# An antibody Fv against a Geobacteraceae ribosome-associated protein

## The starting design

The target is a ribosome-associated protein from Geobacteraceae, possibly a single domain of it, and the binder is an antibody Fv. None of these binders has been made or assayed, so all structures and binding effects are predictions.

Target sequence: MKIDTDYIKLDSFLKMVDVASSGGEAKVLIATGAVRVNGAEEKRRGRKLYPGDRVDAAGETFLVEGPSHGEADVP

Starting design: VH: QVQLQQSAAELARPGASVKMSCKASGYTFTSYYIHWIKQRPGQGLEWIGYIVPGEDYTEYNQKFRDKTTLTADKSSSTAYMQLSSLTSEDSAVYYCARSYPGGSIGDYWGQGTLVTVSA VL: QAVVTQESALTTSPGETVTLTCRSSTGAVEDDDLANWVQEKPDHLFTGLIGGTSNRVPGVPARFSGSLIGDKAALTITGAQTEDEAIYFCALRYSGAWVFGGGTKLTVL

Structure prediction before any mutation:
Amino acid sequence: MKIDTDYIKLDSFLKMVDVASSGGEAKVLIATGAVRVNGAEEKRRGRKLYPGDRVDAAGETFLVEGPSHGEADVP
Amino acid sequence: QVQLQQSAAELARPGASVKMSCKASGYTFTSYYIHWIKQRPGQGLEWIGYIVPGEDYTEYNQKFRDKTTLTADKSSSTAYMQLSSLTSEDSAVYYCARSYPGGSIGDYWGQGTLVTVSA
Amino acid sequence: QAVVTQESALTTSPGETVTLTCRSSTGAVEDDDLANWVQEKPDHLFTGLIGGTSNRVPGVPARFSGSLIGDKAALTITGAQTEDEAIYFCALRYSGAWVFGGGTKLTVL
Repeated sequence: MKIDTDYIKLDSFLKMVDVASSGGEAKVLIATGAVRVNGAEEKRRGRKLYPGDRVDAAGETFLVEGPSHGEADVP
Repeated sequence: QVQLQQSAAELARPGASVKMSCKASGYTFTSYYIHWIKQRPGQGLEWIGYIVPGEDYTEYNQKFRDKTTLTADKSSSTAYMQLSSLTSEDSAVYYCARSYPGGSIGDYWGQGTLVTVSA
Repeated sequence: QAVVTQESALTTSPGETVTLTCRSSTGAVEDDDLANWVQEKPDHLFTGLIGGTSNRVPGVPARFSGSLIGDKAALTITGAQTEDEAIYFCALRYSGAWVFGGGTKLTVL
């Protein structure tokens, strides 16, 4: 999942990927231990996610991808 | 047993390009990142970038973005790094390292590929 | 522009506890900076020890532990052994990019 910024907060990321429909739902999922970042449980809804981080939530795994910065042509 | 076998030493002239390989075995290639690291004598370690073979995704140190191209071939479990427009400052040992996704820079490292740039 | 700073050299003795530190020029090292520790032995033999601040790589001896101490990341060797004589690098993550420290030469006498 590509982000347009330097980082994204975990609660905003869960809304971006449609795992949570609201900030309140994201807060509940995070607080209950239903979310993992880089294989470890994360309970901070404001956790900063950078390119290369992986988020496990709702039985799915998402790669946080950085903005395209002059991406080389695929051969 | 996890192994990262790197290609042989390279002798190159200024202005040339070299492409080195890192062949992975003993694990599922697409489940891990491959980092590339430069070591010059007396200069320590510099992180070049990583590739995520399963996602066709790369990240680079900005210093190396115009110097390097990272690719991978999933069918041969091999990662590649190409260095372009070589100068004497590119003479170094280059390592590939496997990392567990997101949290590490390298649990297993290759033996290194020596690049010597000489006129 | 971030600089990662380590002790240039430390000396310890077999059986002693020694702590190596990793400082960031940008401020206190946090858990999210994902401090990594790597060991270099002679002939460019590199082995990962710690990732994600405190997660020991499988197969690494239990005497190696990672933590945050004050504003720094730390690698502690509890009961150092002669084979622990090596160069130890830390790496910190800044906005998805990694920066290595200069390395600490550990001598075990």

Numbering runs sequentially along each chain and follows no antibody scheme. Binder residues are labelled heavy or light.

The heavy chain covers a patch of target strands. Heavy Tyr33 and Tyr50 hydrogen-bond to the backbone of target Gly52, heavy Pro101 rests against target Arg54, and heavy Val52, Glu55 and Tyr57 gather around target Leu63. The light chain meets the adjoining charged surface, where light Asp32 forms salt bridges with target Arg44 and Arg47, and light Arg93 pairs with target Asp53.

Each design below is compared with the baseline, the best design up to that point.

## CDR-H3 and CDR-L3

Heavy p.Gly102Leu + light p.Gly96Gln is predicted to destabilize the complex severely. Both glycines lie at the edge of contact, heavy Gly102 by target Asn38, Gly52 and Asp53, and light Gly96 by target Tyr50 and Pro51. The variant cannot be placed reliably on the target. Added bulk may be responsible, but the swaps cannot be judged separately.

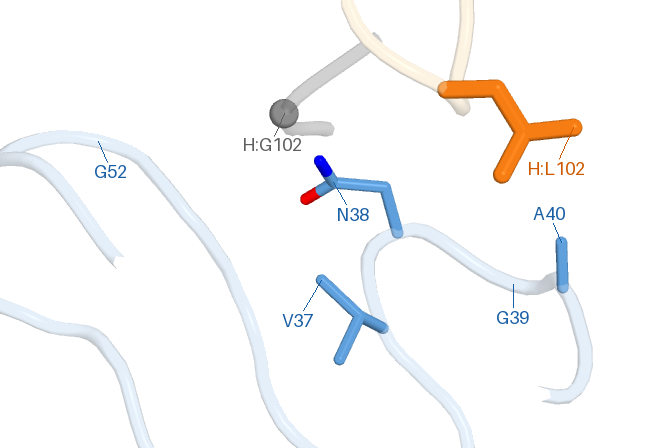
Heavy p.Gly102Leu, overlaid on the earlier pose near target Asn38 and Gly52, with the old side chain gray, the new one orange and target residues blue. In every panel, a dashed line is a polar contact in that particular model; the discussion ignores those that don't recur across predictions.

Light p.Gly96Asn is expected to make little difference. The asparagine rests against target Pro51, which the glycine only grazes. There seems to be room for a small side chain here but little to gain, and the starting design remains the baseline.

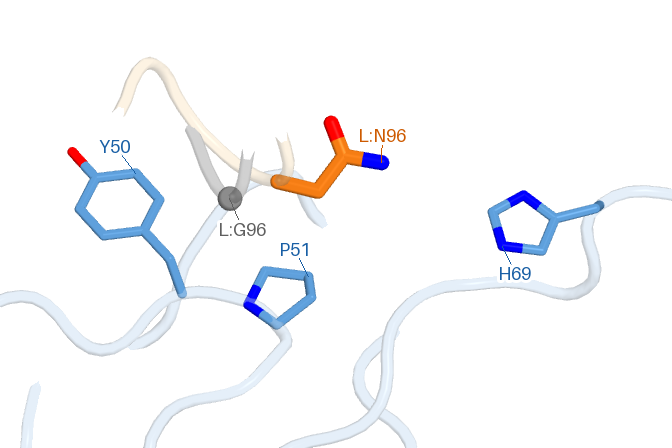
Light p.Gly96Asn beside target Tyr50, Pro51 and His69.

For heavy p.Tyr50Phe + heavy p.Gly103Asp + light p.Arg93Lys, predicted stability is about unchanged. Heavy Phe50 lies against target Gly52 but lacks the hydroxyl that bonded to its backbone. Heavy Asp103 gains a hydrogen bond to target Asn38 and a salt bridge with target Arg47, while approaching the like charge of target Asp53. Light Lys93 keeps the salt bridge to that aspartate, but light Asp32 loses target Arg47 and light Ser95 loses target Tyr50. Gains and losses may cancel, and the swaps are not kept.

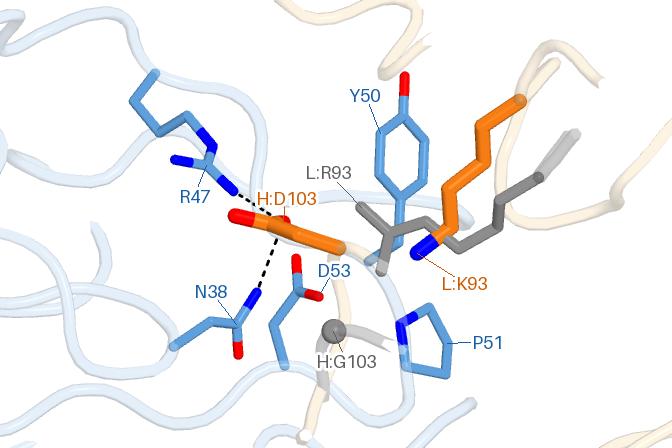
Light p.Arg93Lys + heavy p.Gly103Asp among target Asn38, Arg47, Tyr50 and Asp53.

## CDR-H1, CDR-H2 and CDR-L1

Heavy p.Tyr33Pro + heavy p.Val52Ile is expected to hurt badly. In the baseline, heavy Tyr33 bonds to the backbone of target Gly52 and lies against it and target Arg54, while heavy Val52 touches target Leu63. No dependable pose emerges for the variant. Proline removes both ring and hydroxyl and constrains the backbone, making it the likelier, though unproven, cause.

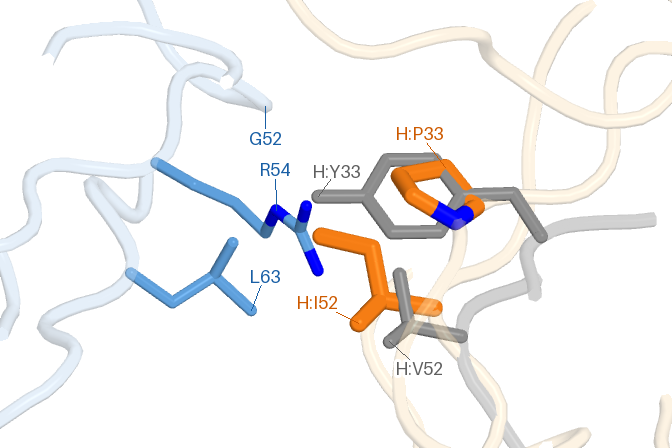
Heavy p.Tyr33Pro + heavy p.Val52Ile with target Gly52, Arg54 and Leu63.

A large destabilization is predicted for heavy p.Tyr57Ile + light p.Asp32Tyr. Heavy Tyr57 normally covers target Leu63 and Glu65 and bonds to the backbone of target Gly66, which an isoleucine side chain cannot do. Tyrosine at light 32 lacks the charge that pairs with target Arg44 and Arg47. Either loss could explain why the variant has no well-defined placement.

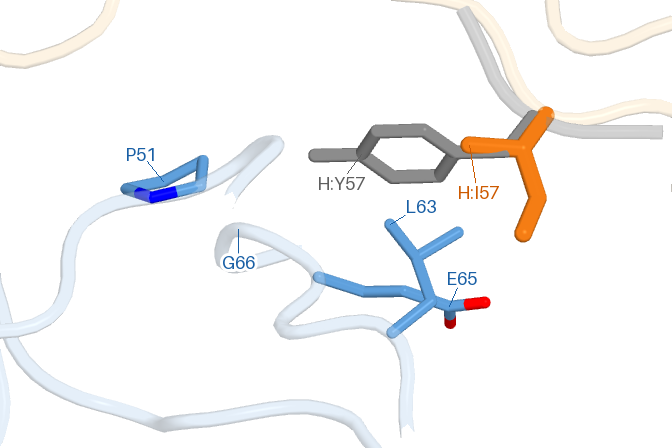
Heavy p.Tyr57Ile, overlaid on the earlier pose near target Leu63, Glu65 and Gly66.

## CDR-H3 and its neighbours

Heavy p.Pro101Asp is predicted to stabilize the complex. The aspartate keeps the proline's contact with target Arg54 and also reaches target Asn38, while neighbouring heavy Gly102 gains a backbone-to-backbone hydrogen bond with target Gly52. Removing the proline ring may let the loop settle closer. A negative charge also suits the nearby arginine, although no salt bridge is modelled. This design becomes the baseline.

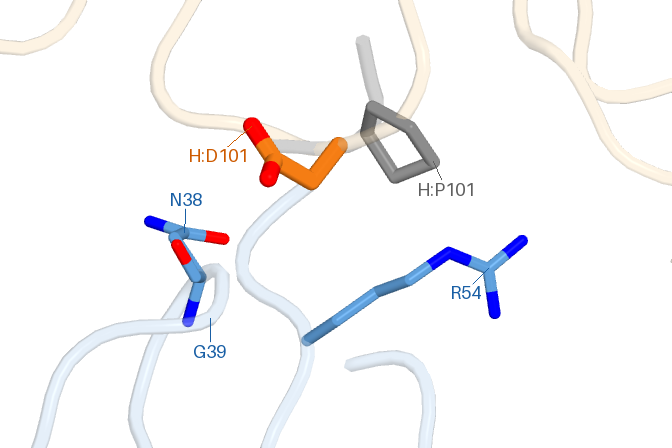
Heavy p.Pro101Asp beside target Asn38, Gly39 and Arg54.

Heavy p.Gly102Arg + light p.Asp32Tyr + light p.Ser95Tyr is expected to hurt greatly. Heavy Gly102 now bonds through its backbone to target Asn38 and Gly52, an approach that may leave no space for arginine. The design also removes the charge of light Asp32 and enlarges light Ser95 where it meets target Tyr50. Its pose is uncertain, and no single swap can be blamed.

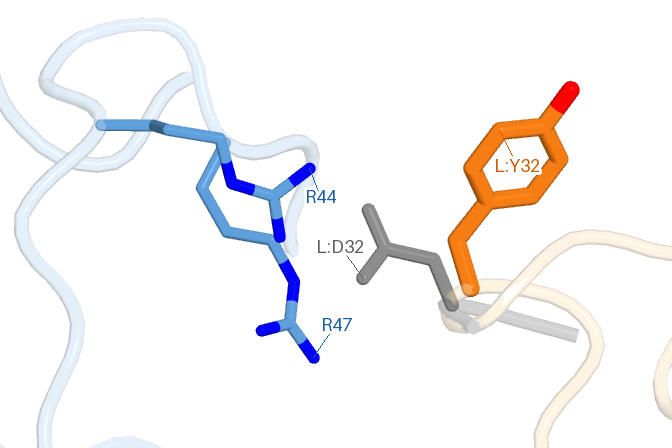
Light p.Asp32Tyr, overlaid on the earlier pose near target Arg44 and Arg47.

With heavy p.Tyr33Phe + heavy p.Tyr50Leu + heavy p.Gly103Pro, the complex is predicted to be much less stable. The tyrosine swaps remove the hydroxyls that bond to the backbone of target Gly52, and proline stiffens the loop beside target Asn38. No reliable pose remains to show which change matters most.

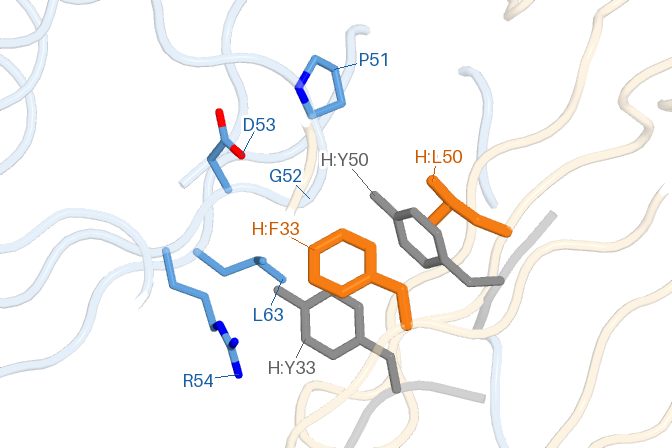
Heavy p.Tyr33Phe + heavy p.Tyr50Leu around target Pro51, Gly52 and Arg54.

Heavy p.Tyr100Lys + heavy p.Asp101Tyr + light p.Arg93Gly is predicted to destabilize the complex sharply. Heavy Tyr100 only brushes target Arg54, but lysine would bring a like charge near it, just as the adjacent heavy Asp101 is lost. Glycine at light 93 also removes the salt bridge to target Asp53. The variant finds no settled position, plausibly because its charges match the target less well.

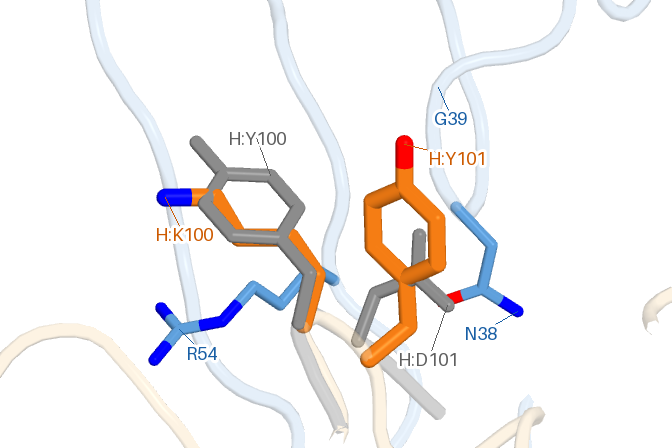
Heavy p.Asp101Tyr + heavy p.Tyr100Lys, overlaid on the earlier pose near target Asn38 and Arg54.

On its own, heavy p.Gly103His is expected to hurt. The glycine hardly touches target Asn38, yet replacing it leaves the pose uncertain, so lost contacts do not explain the result. The ring may be awkward to accommodate, or may alter the loop. The baseline still carries only heavy p.Pro101Asp.

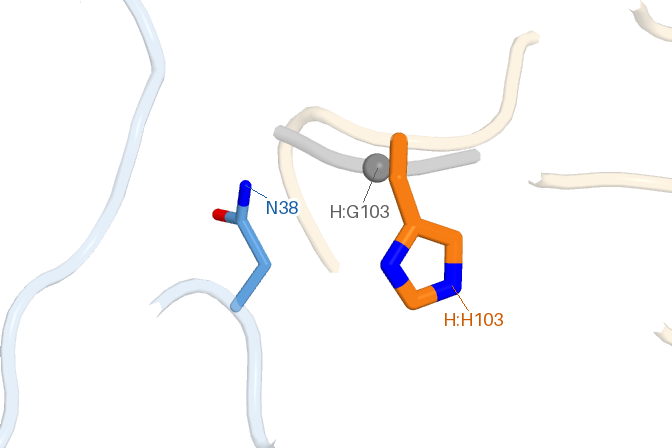
Heavy p.Gly103His near target Asn38.

## Around target Leu63 and Asp53

Heavy p.Glu55Tyr + light p.Ser95Lys is expected to help. Heavy Glu55 touches target Leu63 but sits close to the like charge of target Glu65. Tyrosine keeps the leucine contact, offers it a more hydrophobic surface and removes the repulsion. Light Lys95 lies against target Tyr50, as the serine does. The heavy swap has the clearer rationale, but neither is tested alone, and both enter the baseline.

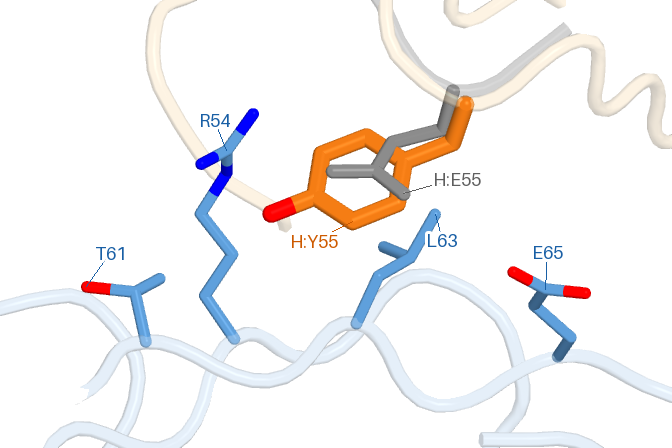
Heavy p.Glu55Tyr with target Thr61, Leu63 and Glu65.

Light p.Arg93Asn is predicted to destabilize the complex. The short, neutral asparagine loses the salt bridge to target Asp53 and finds no lasting partner. The binder shifts: heavy Tyr33 and Tyr50 lose their bonds to target Gly52, heavy Val52 leaves target Leu63, and heavy Tyr33 bonds instead to the backbone of target Pro51 and Asp53. Together with the earlier lysine design, this suggests that a positive charge here helps hold the whole Fv in register.

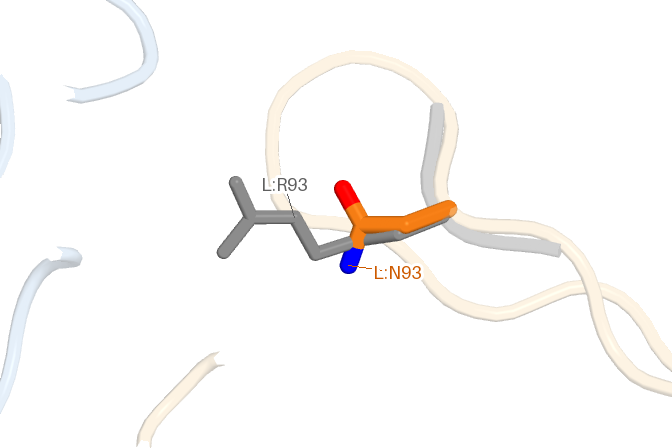
Light p.Arg93Asn, with the old binder overlaid on the new pose and no target residue near enough to draw.

Heavy p.Tyr57Arg + heavy p.Gly102His + heavy p.Gly103Ile is expected to do substantial harm. It takes the aromatic ring away from target Leu63 and Glu65 and adds bulk at both glycines beside target Asn38. Arginine could in principle pair with the target glutamate, but the variant has no trustworthy pose in which to check this. The baseline stands.

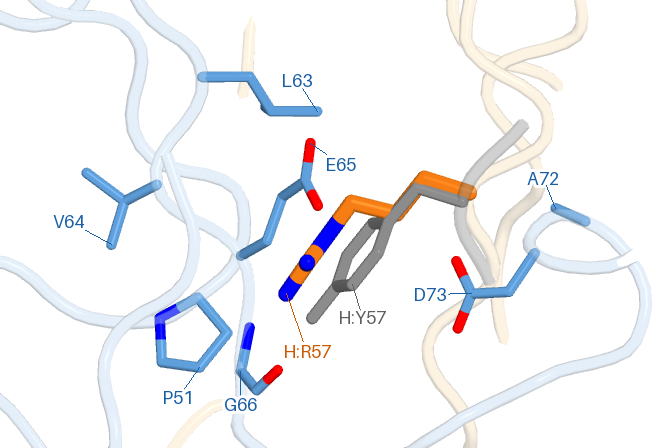
Heavy p.Tyr57Arg, overlaid on the earlier pose near target Leu63, Glu65 and Gly66.

## CDR-L1 and the centre of the interface

Heavy p.Ile105Val + light p.Glu30Thr + light p.Leu34Tyr is predicted to stabilize the complex greatly. Light Leu34 only skims target Asn38, whereas tyrosine lies against it and hydrogen-bonds to both it and target Arg47. A longer side chain with a polar tip suits this polar patch, although light Asp32 loses its close packing with the arginine. Heavy 105 and light 30 make no steady contact before or after. The tyrosine is thus the likeliest contributor, though indirect effects remain possible, and all three swaps are carried forward.

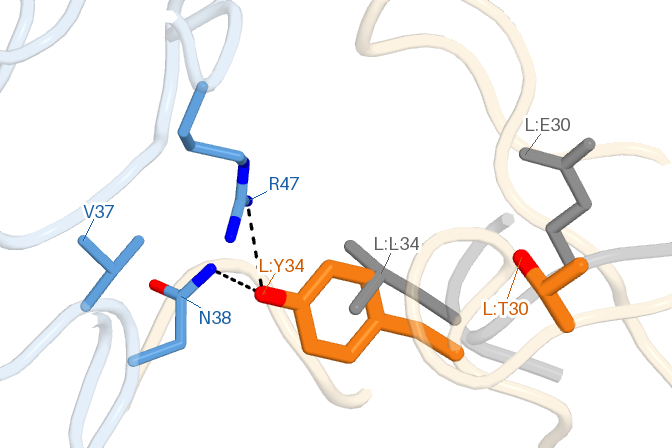
Light p.Leu34Tyr + light p.Glu30Thr with target Val37, Asn38 and Arg47.

A large loss of stability is predicted for heavy p.Gly103Tyr. Unlike the glycine, the tyrosine engages the target, lying against target Arg47 and Tyr50 and hydrogen-bonding to that arginine and the backbone of target Lys48. However, the binder moves, heavy Tyr33 and Tyr50 release target Gly52, and heavy Val52 parts from target Leu63. Heavy Tyr33 finds new bonds to target Pro51 and Asp53, but these apparently do not repay the loss of the original arrangement.

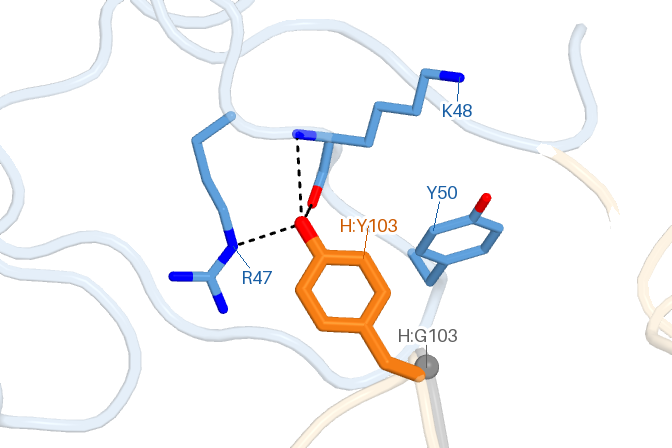
Heavy p.Gly103Tyr near target Arg47, Lys48 and Tyr50, with the old binder overlaid on the new pose.

Light p.Gly96Pro is expected to hurt. The faint contact with target Pro51 persists, the one with target Tyr50 disappears, and light Asp32 is no longer near the like charge of target Glu42. These small changes do not explain the outcome. Since asparagine is tolerated here, proline's restricted backbone is a plausible cause.

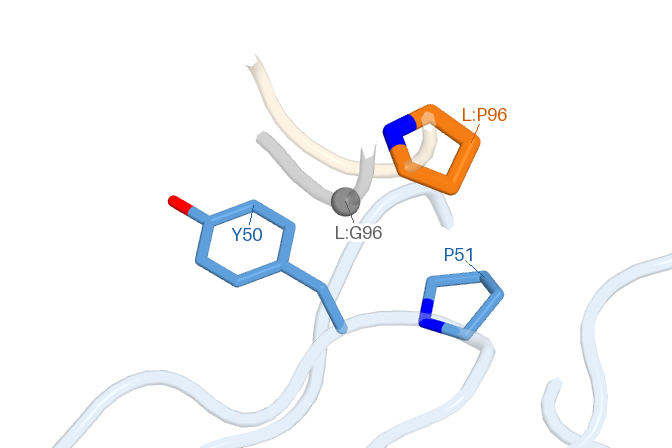
Light p.Gly96Pro beside target Tyr50 and Pro51.

Heavy p.Tyr33Phe + heavy p.Gly102Ile is predicted to destabilize the complex markedly. Heavy Phe33 still touches target Gly52 but loses the hydrogen bond and the contact with target Arg54. Heavy Ile102 rests on target Gly52 and lacks the glycine's backbone bond to target Asn38, while heavy Asp101 loses both target Asn38 and Arg54. The isoleucine may prop the loop away from the surface, though its effect cannot be separated from that of the missing hydroxyl.

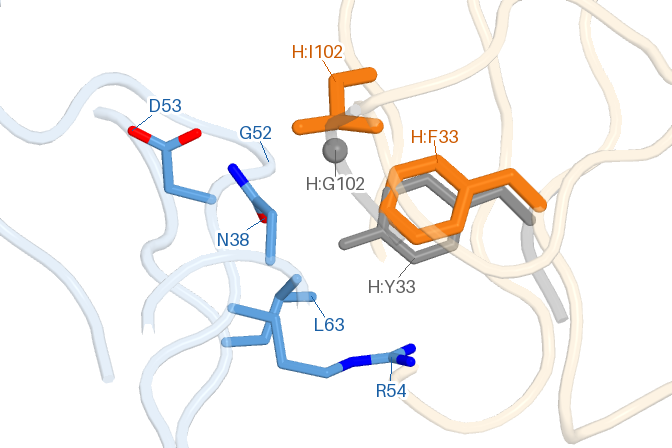
Heavy p.Tyr33Phe + heavy p.Gly102Ile among target Asn38, Gly52 and Arg54.

Heavy p.Tyr50Ile + heavy p.Tyr100Lys + light p.Tyr34Gly is expected to hurt. Heavy Ile50 cannot make the tyrosine's bonds to the backbone of target Pro51 and Gly52. Heavy Tyr100 by now lies against target Arg54 and bonds to it through side chain and backbone, and lysine keeps only the backbone bond. Light Gly34 gives up target Asn38 and Arg47, and light Lys95 leaves target Tyr50. Heavy Gly102 regains its backbone bond to target Gly52, which seems too little to compensate, so the baseline is retained.

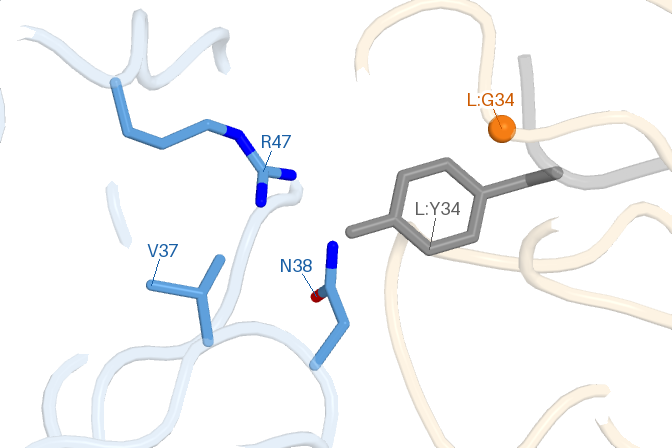
Light p.Tyr34Gly with target Val37, Asn38 and Arg47.

## The final design

The best design overall is heavy p.Glu55Tyr + heavy p.Pro101Asp + heavy p.Ile105Val + light p.Glu30Thr + light p.Leu34Tyr + light p.Ser95Lys. It is predicted to form a far more stable complex than the starting design, with a confidently modelled interface. That interface also includes heavy framework Arg65, which hydrogen-bonds to target His69.

Final design: VH: QVQLQQSAAELARPGASVKMSCKASGYTFTSYYIHWIKQRPGQGLEWIGYIVPGYDYTEYNQKFRDKTTLTADKSSSTAYMQLSSLTSEDSAVYYCARSYDGGSVGDYWGQGTLVTVSA VL: QAVVTQESALTTSPGETVTLTCRSSTGAVTDDDYANWVQEKPDHLFTGLIGGTSNRVPGVPARFSGSLIGDKAALTITGAQTEDEAIYFCALRYKGAWVFGGGTKLTVL

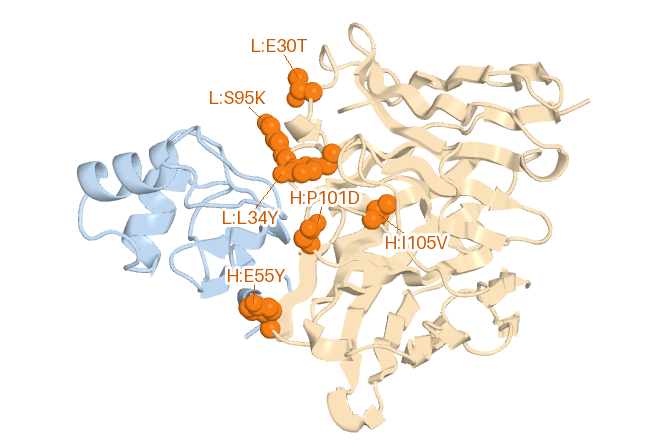
The whole final complex, with the target pale blue, the binder pale orange and side chains that differ from the start shown as orange spheres.

## What the target wants from a binder

The predictions favor tyrosines at heavy 33 and 50, whose hydroxyls reach the target backbone around Gly52. Around target Leu63 they favor hydrophobic and aromatic surface, supplied by heavy Val52, Tyr55 and Tyr57, with no acid at heavy 55 to face target Glu65. These preferences come from combined swaps and modelled contacts, so individual contributions are uncertain.

The polar patch of target Asn38, Arg47 and Arg54 is best served by heavy Tyr100, heavy Asp101 and light Tyr34, with the aspartate supported by a single swap. Charge pairing is favored alongside it: a long positive side chain at light 93 for target Asp53 and, less certainly, an acid at light 32 for target Arg44.

The predictions argue against bulk at heavy 102 and 103. Every design replacing heavy Gly102 fares much worse, although always with other swaps present. At heavy 103, histidine and tyrosine are each expected to hurt, and only aspartate appears in a design that holds level. Proline at light 96 is also disfavored, as are swaps that gain local contacts while pulling the heavy chain off target Gly52 and Leu63.